# Substitutions in a minibinder against 5-formyltetrahydrofolate cyclo-ligase

The target is 5-formyltetrahydrofolate cyclo-ligase, an enzyme of folate metabolism, from Gammaproteobacteria.

Target sequence: MTASERKEEQRRELIRRRLALDEGQRERADAAISGAVRRLVDELDFGIIAGFVAHRGEPDLSAALSWLDEEDRAVLLPVVRDLDMHFRRWRPDAAMKANRFGIPEPVGSEGFAPAQIDLVLMPLVGFAADGARLGMGAGFYDRAFAFRHGRPDDLPRLVGVAYAVQEAESLPVDDWDVPLDGIITEQGLRWFE

Starting minibinder, 63 residues: MSKEELEIMEKKLEEKIEETKEKIKILKEKGISKESPEGDKAILDPNFAKNDLRKVRMELAKF

Here is the predicted structure of the unmutated complex.
Amino acid sequence: MTASERKEEQRRELIRRRLALDEGQRERADAAISGAVRRLVDELDFGIIAGFVAHRGEPDLSAALSWLDEEDRAVLLPVVRDLDMHFRRWRPDAAMKANRFGIPEPVGSEGFAPAQIDLVLMPLVGFAADGARLGMGAGFYDRAFAFRHGRPDDLPRLVGVAYAVQEAESLPVDDWDVPLDGIITEQGLRWFE
Amino acid sequence: MSKEELEIMEKKLEEKIEETKEKIKILKEKGISKESPEGDKAILDPNFAKNDLRKVRMELAKF
């Protein structure tokens, strides 16, 4: 079995674990995750936060993102152009248009460079204790934040958001994969070394 | 940048953050919407300054 085939097999298994959560488990986990996001942002006084719109069973950040906007933080969402990812300002009343993947994107708002961001909340399929992560395989976050390689104390902070069941003992990684600085699950925030 | 130059930048950014907090307070007292161009800028300015301040402090920690 090739490395690519092992990666795809792990994706399937981790997605299955995520999908096995029932609605009550998801609702409780999403509330705990949103609480952890709020605490992280408050504790470190982050002002410019990139989130995401939940897709394919990812944690729902809606409550956290709305609260951050109400607390006068700048909330950004990803916008995909060709092979690149950009970030635009989001507010609850923002005009939105689905991209080619069916994911809503803010329309007509000011763009932000990745280096301007304090905190990036990253969706993922799986994560490991060493900060490895497994995404859907399109590489958008890896390309957008490649400049963070070898700079563990730099900004933005790259924090994965996932359910606890998405933790793997180990993950196959490629040289271009950007590791996580930390992870938020319903069990709280954990920083990786 | 020298340590002295970074310390000057740190102080300027701290002052800017306090000024922009006061501007937000004034706009809220006047009932100016945060969705307006003036209100939106008042939210973004302190957050940009905070981002810059974090970077300056990270560089200062190297001394």
């Amino acid at each position: 079995m090739t490395a690519s085939e092992r990666k795809e097999e792990q994706r399937r298994e981790l997605i299955r674990r995520r999908l096995a959560l029932d609605e009550g488990q998801r609702e409780r986990a999403d509330a705990a995750i949103s609480g952890a996001v709020r605490r992280l942002v408050d504790e470190l006084d982050f002002g410019i936060i990139a989130g995401f719109v939940a897709h394919r069973g990812e944690p729902d950040l809606s409550a956290a993102l709305s609260w951050l906007d109400e607390e006068d933080r700048a909330v950004l969402l990803p916008v995909v152009r060709d092979l690149d990812m950009h970030f635009r300002r989001w507010r609850p009343d923002a005009a939105m248009k689905a991209n080619r993947f069916g994911i809503p994107e803010p329309v007509g708002s000011e763009g932000f460079a990745p280096a301007q961001i304090d905190l990036v909340l990253m969706p993922l399929v799986g994560f490991a204790a060493d900060g490895a992560r497994l995404g859907m395989g399109a590489g958008f976050y890896d390309r957008a934040f490649a400049f963070r390689h070898g700079r563990p104390d730099d900004l933005p902070r790259l924090v994965g958001v996932a359910y606890a069941v998405q933790e793997a003992e180990s993950l196959p990684v490629d040289d271009w994969d950007v590791p996580l600085d930390g992870i938020i699950t319903e069990q709280g925030l954990r920083w990786f070394e | 940048m020298s340590k002295e130059e970074l310390e000057i930048m740190e102080k300027k950014l701290e002052e800017k953050i306090e000024e922009t907090k006061e501007k937000i307070k004034i706009l809220k007292e006047k009932g100016i919407s945060k969705e307006s161009p003036e209100g939106d800028k008042a939210i973004l300015d302190p957050n940009f300054a905070k981002n810059d301040l974090r970077k300056v402090r990270m560089e200062l920690a190297k001394f």

The site on the target is built largely from loops. It combines acidic residues (D45, D69, D72, D118, D154), basic residues (R73, R89, R91) and nonpolar side chains (F46, I48, F112, L155). The binder meets it mainly through helix 2 and the preceding loop. All structures and changes in binding described here are computed, not measured.

## Round 1: I43L

Binder I43, in helix 2, rests against target D72. The I43L substitution is predicted to disfavor binding, and the starting design remains the current lead. The variant cannot be placed reliably on the target, so its contacts offer no explanation.

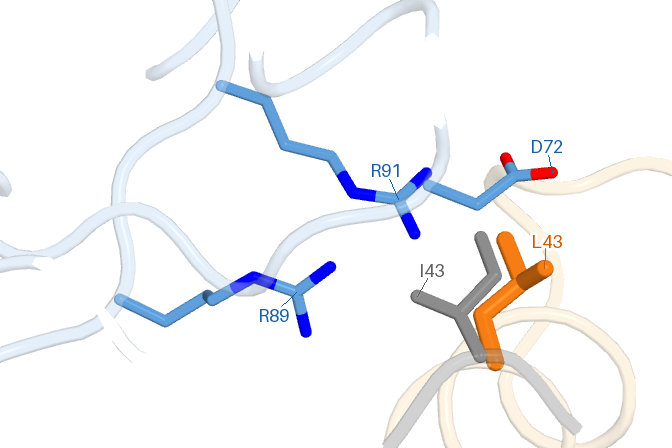
I43L beside target D72, R89 and R91, with the old side chain in gray, the new one in orange and target residues in blue. Throughout, dashed lines are the polar contacts of just the one model drawn; the text counts only contacts that most of the models share.

## Round 2: K50N

Binder K50, in helix 2, forms a salt bridge with target D45 and lies near the like-charged target R73. Introduced into the current lead, K50N loosens predicted binding and is dropped. N50 makes no lasting contact, suggesting that the salt bridge outweighs any repulsion from R73.

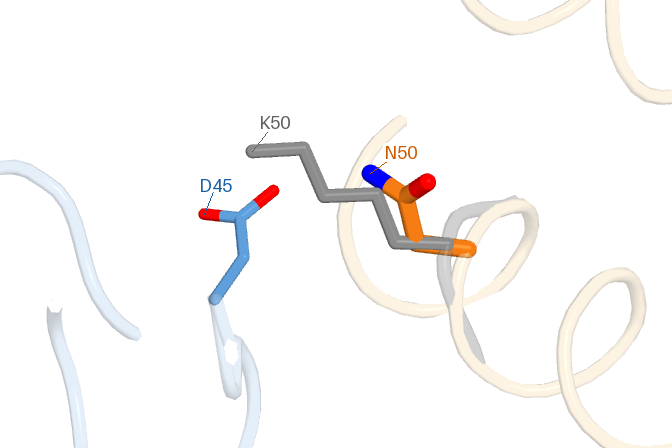
K50N beside target D45.

## Round 3: L44I and R54K

In helix 2, binder L44 leans on target R89. Binder R54 hydrogen-bonds to the target D45 backbone, touches F46 and L155, and pairs with D118. Predicted affinity for the double variant falls sharply, and neither substitution is kept. No dependable binding arrangement emerges. Lysine lacks arginine's broad hydrogen-bonding group, which may matter, but either change could be responsible.

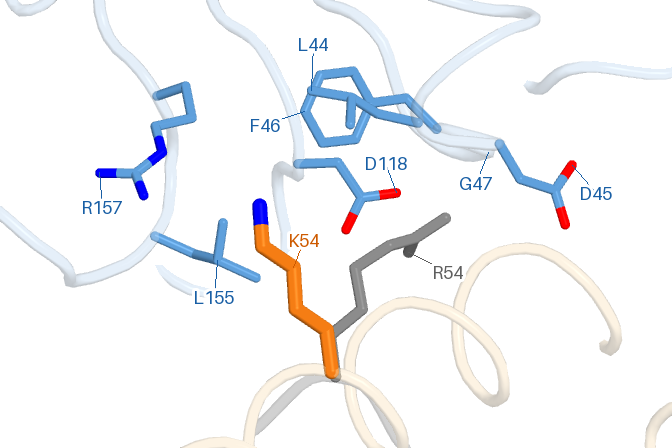
R54K laid onto the earlier design's pose, near target D45, F46, D118 and L155.

## Round 4: N51H

Binder N51, in helix 2, hydrogen-bonds to target D118 and the Q116 backbone. N51H is expected to leave the binder holding the target far more tightly, and the variant becomes the current lead.

H51 keeps both bonds, adds one to the target A115 backbone, and packs against Q116 and L155. The ring probably fills more space while preserving the polar pairing. Nearby, binder R54 gains a hydrogen bond to the target L44 backbone, and binder K55 trades its bond to target A115 for a salt bridge with D154.

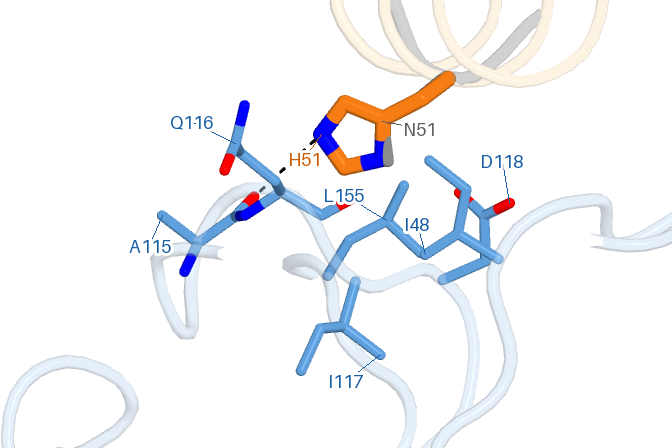
N51H among target A115, Q116, I117, D118 and L155.

## Round 5: E35V

Binder E35, in the loop, sits near the like-charged target D93. E35V has an essentially neutral influence on predicted binding, and the current lead stands. V35 touches target R91, while binder K50 loses its packing against target D45, so gains and losses may cancel.

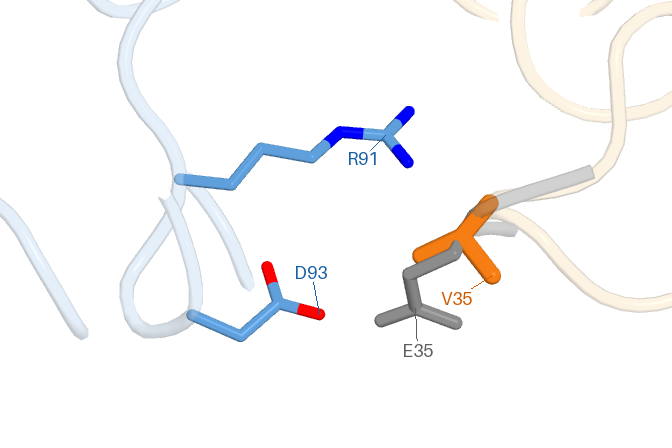
E35V beside target R91 and D93.

## Round 6: K34R and M58I

Binder K34, in the loop, pairs with target D72 and makes backbone-mediated hydrogen bonds with E70 and R91. Binder M58, in helix 2, touches target D154. Together, the substitutions tighten predicted binding, and both are carried forward.

R34 keeps the target D72 and R91 links, shifts its backbone bond from E70 to D69, and adds packing and a salt bridge there. I58 reaches target L155 as well as D154. Arginine plausibly suits the two neighboring acids, and isoleucine the nonpolar L155, but their contributions cannot be separated.

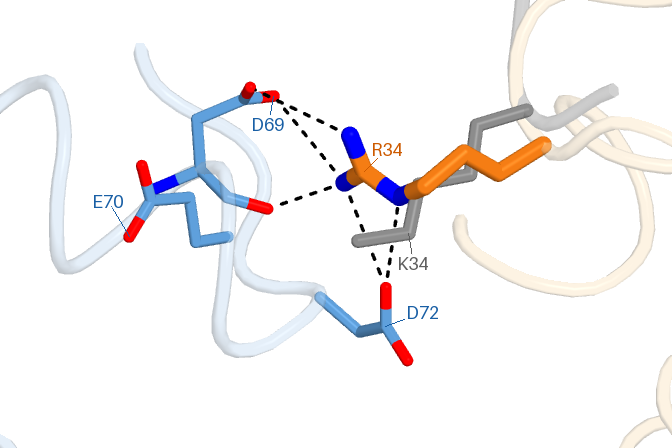
K34R beside target D69, E70 and D72.

## Round 7: D40H and I58K

In helix 2, binder D40 forms salt bridges with target R89 and R91, and binder I58 lies against target D154 and L155. Computed affinity for this variant drops far below that of the current lead, and it is set aside.

H40 touches and hydrogen-bonds to R91, but both salt bridges are gone, and K58 only grazes target P152 to D154. Neighboring contacts also rearrange. Lost charge pairing and lost packing may both contribute.

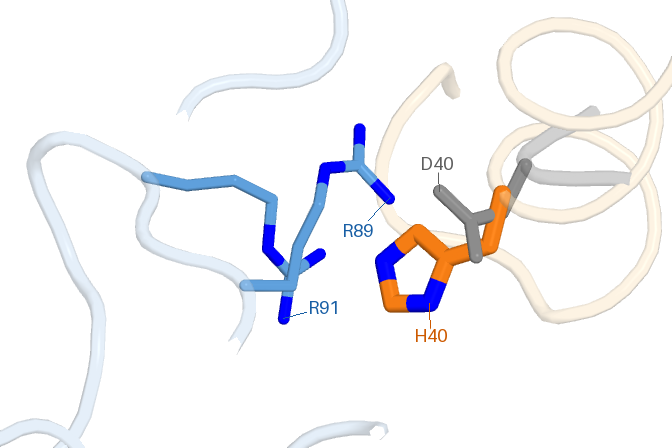
D40H beside target R89 and R91.

## Round 8: L44A

Binder L44 packs against target R89. L44A is predicted to leave the binder less tightly bound, so leucine stays. A44 has no persistent contact, probably because a methyl group is too short to reach the arginine.

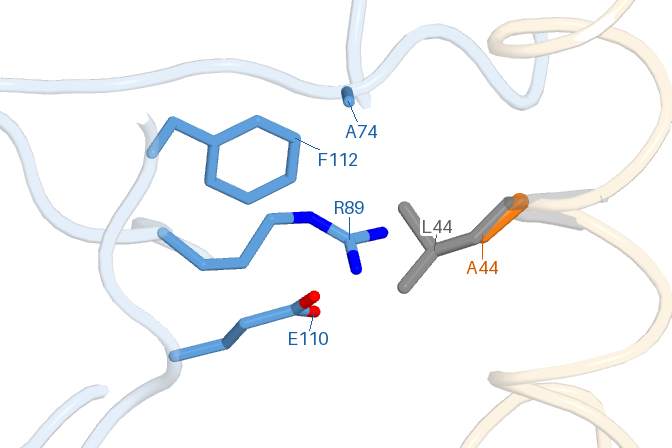
Binder L44A near target A74, R89, E110 and F112.

## Round 9: R54Q and I58T

Binder R54 bonds to the backbone of target L44 and D45, touches F46 and L155, and pairs with D118. Binder I58 contacts target D154 and L155. The two substitutions disfavor modelled binding and are not retained.

Q54 keeps the backbone bonds and F46 but loses D118, while T58 shifts to target D153. Neither reaches L155, so reduced nonpolar packing is one possible cause.

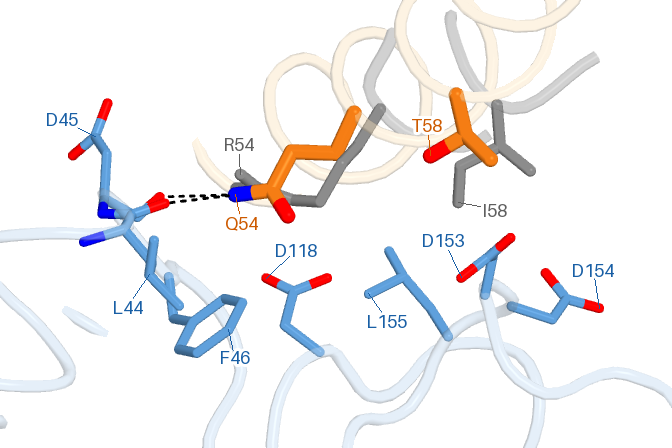
R54Q and I58T near target D45, F46, D118, D153, D154 and L155.

## Round 10: N47M and H51Y

Binder N47, in helix 2, touches target G47 and bonds to the D72 backbone. Binder H51 engages target A115, Q116, D118 and L155. Built into the current lead, the pair greatly loosens predicted binding and is discarded.

The variant's position on the target is uncertain. Methionine cannot replace the amide's hydrogen bonding, and tyrosine may be too large for the histidine's place, but neither effect is isolated.

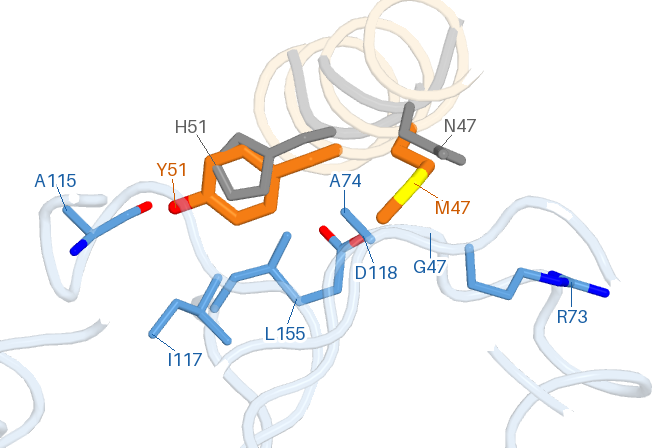
H51Y and N47M laid onto the earlier design's pose, near target G47, R73, A115, D118 and L155.

## Round 11: I58R

Binder I58 sits against target D154 and L155. With I58R, predicted affinity decreases, and isoleucine is retained. R58 forms a salt bridge with D154 and bonds to the target D153 backbone, but leaves L155. Binder K55 also loses its hold on D154 and L155. The new charge pair apparently displaces an existing one at the cost of packing.

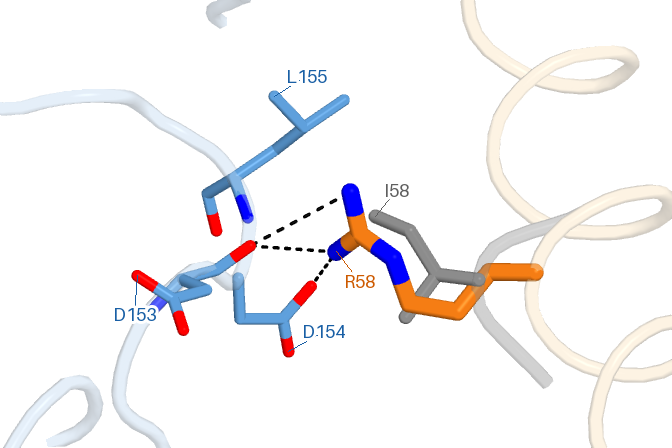
I58R beside target D153, D154 and L155.

## Round 12: E35V and P46H

Binder E35 only brushes target R91 and D93, and binder P46, in helix 2, has no stable target contact. The substitutions are expected to leave the binder more tightly bound, and both enter the current lead.

V35 packs against R91, while H46 makes no consistent contact. Binder N47 gains contacts with target I48 and the G47 backbone, and binder F48 reaches target Q116. Replacing proline may let the helix settle more favorably. This fits the neutral result for E35V alone in an earlier lead, although P46H is not tested by itself.

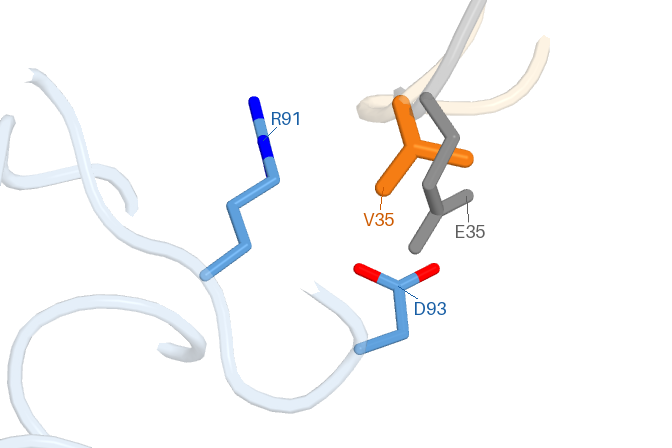
E35V near target R91 and D93.

## Round 13: I43L and N47Y

Binder I43 touches target D72. Binder N47 bonds to the target G47 and D72 backbones and packs against G47 and I48. The combination disfavors predicted binding and is dropped.

L43 still touches D72. Y47 spreads onto target D72 and R73 but loses the G47 bond, and binder R34, L44 and K50 each lose a contact. The larger ring may unsettle its neighbors, though I43L is itself unfavorable in round 1.

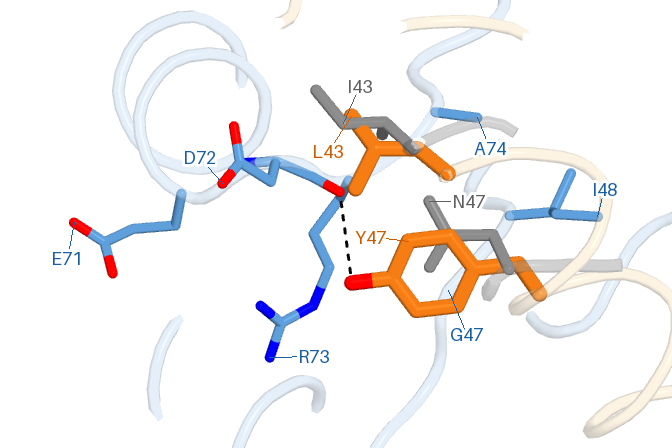
N47Y and I43L near target G47, I48, D72 and R73.

## Round 14: V35I

Binder V35 rests on target R91. Introduced into the current lead, V35I roughly preserves predicted binding, and valine stays. I35 makes the same contact, and binder H51 adds packing against target D118. The extra carbon seems to matter little.

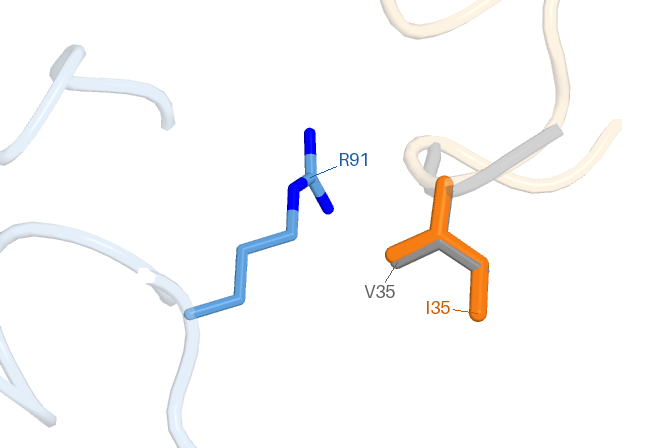
V35I beside target R91.

## Round 15: V35I and R54F

Binder V35 touches target R91. Binder R54 bonds to the target L44 and D45 backbones and lies against F46 and L155, with no D118 salt bridge in this lead. The variant's predicted affinity about matches that of the current lead, which is kept.

I35 still touches R91. F54 gives up the hydrogen bonds and packs against target D45, F46, D118 and L155. Since V35I alone is neutral, aromatic packing probably compensates for the lost bonds.

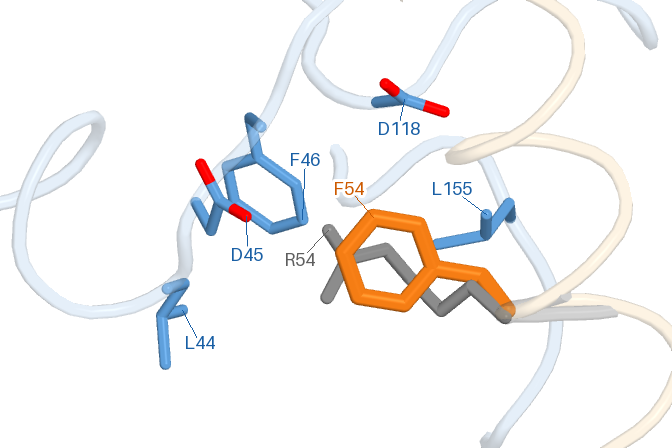
R54F among target L44, D45, F46, D118 and L155.

## Round 16: K16Q and N47Y

Binder K16, in helix 1, has no lasting target contact, whereas binder N47 engages target G47, I48 and D72. The substitutions are predicted to leave the binder less tightly bound and are not adopted.

Q16 also lacks a stable contact. Y47 touches target G47, I48 and R73 without either backbone bond, and binder R34 and L44 lose contacts. The resemblance to round 13 points toward tyrosine as the cause, without isolating it.

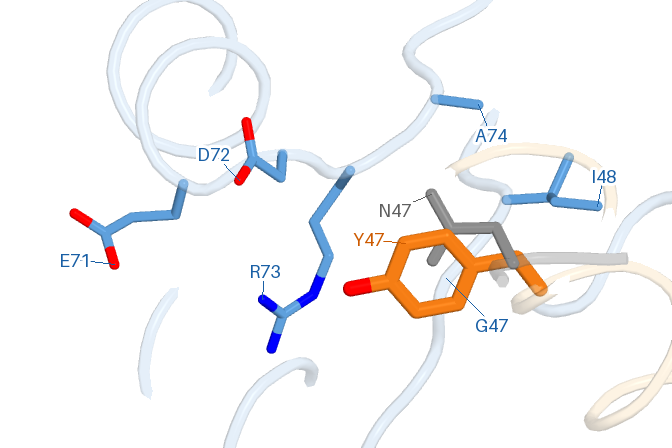
N47Y near target G47, I48, D72 and R73.

## The final design

The best design comes from round 12 and carries K34R, E35V, P46H, N51H and M58I. It is predicted to bind far better than the starting design, and its interface is modelled with confidence.

Final sequence: MSKEELEIMEKKLEEKIEETKEKIKILKEKGISRVSPEGDKAILDHNFAKHDLRKVRIELAKF

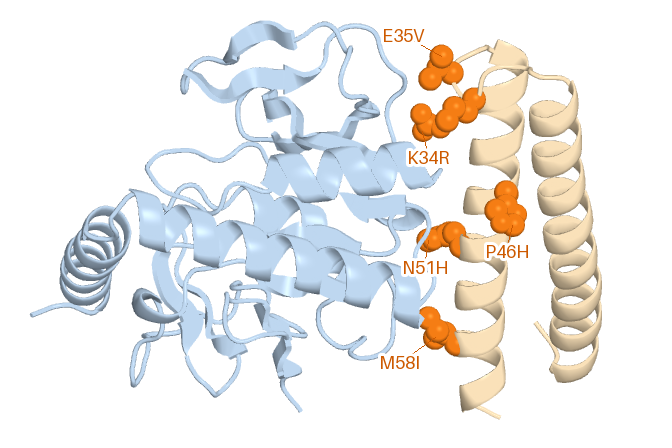
The final complex, with the target in pale blue, the binder in pale orange and side chains that differ from the start as orange spheres.

## What this target wants from a binder

The predictions favor a helix that combines hydrogen bonds to the target backbone with packing around target L155. Histidine at binder position 51 does both and gives the clearest single gain. Position 54 appears to need a large side chain with a flat face, either arginine or phenylalanine. At position 58, isoleucine is preferred to arginine, and variants containing lysine or threonine also fare worse. Binder N47 supplies compact backbone bonding, while I43 and L44 provide packing. Binder F48 covers target I48 and F112 but is never varied.

Around this core, the predictions favor complementary charges: binder R34 against target D69 and D72, binder D40 against target R89 and R91, and binder K50 against target D45. Position 35 accepts valine or isoleucine, and histidine in place of P46 is favored alongside V35.

The changes to avoid are removing the charge at binder position 50, shortening L44, placing leucine at 43, and trading packing on target L155 for a new salt bridge. On the evidence of paired substitutions only, the predictions also discourage removing the charge at 40 and enlarging N47 or H51.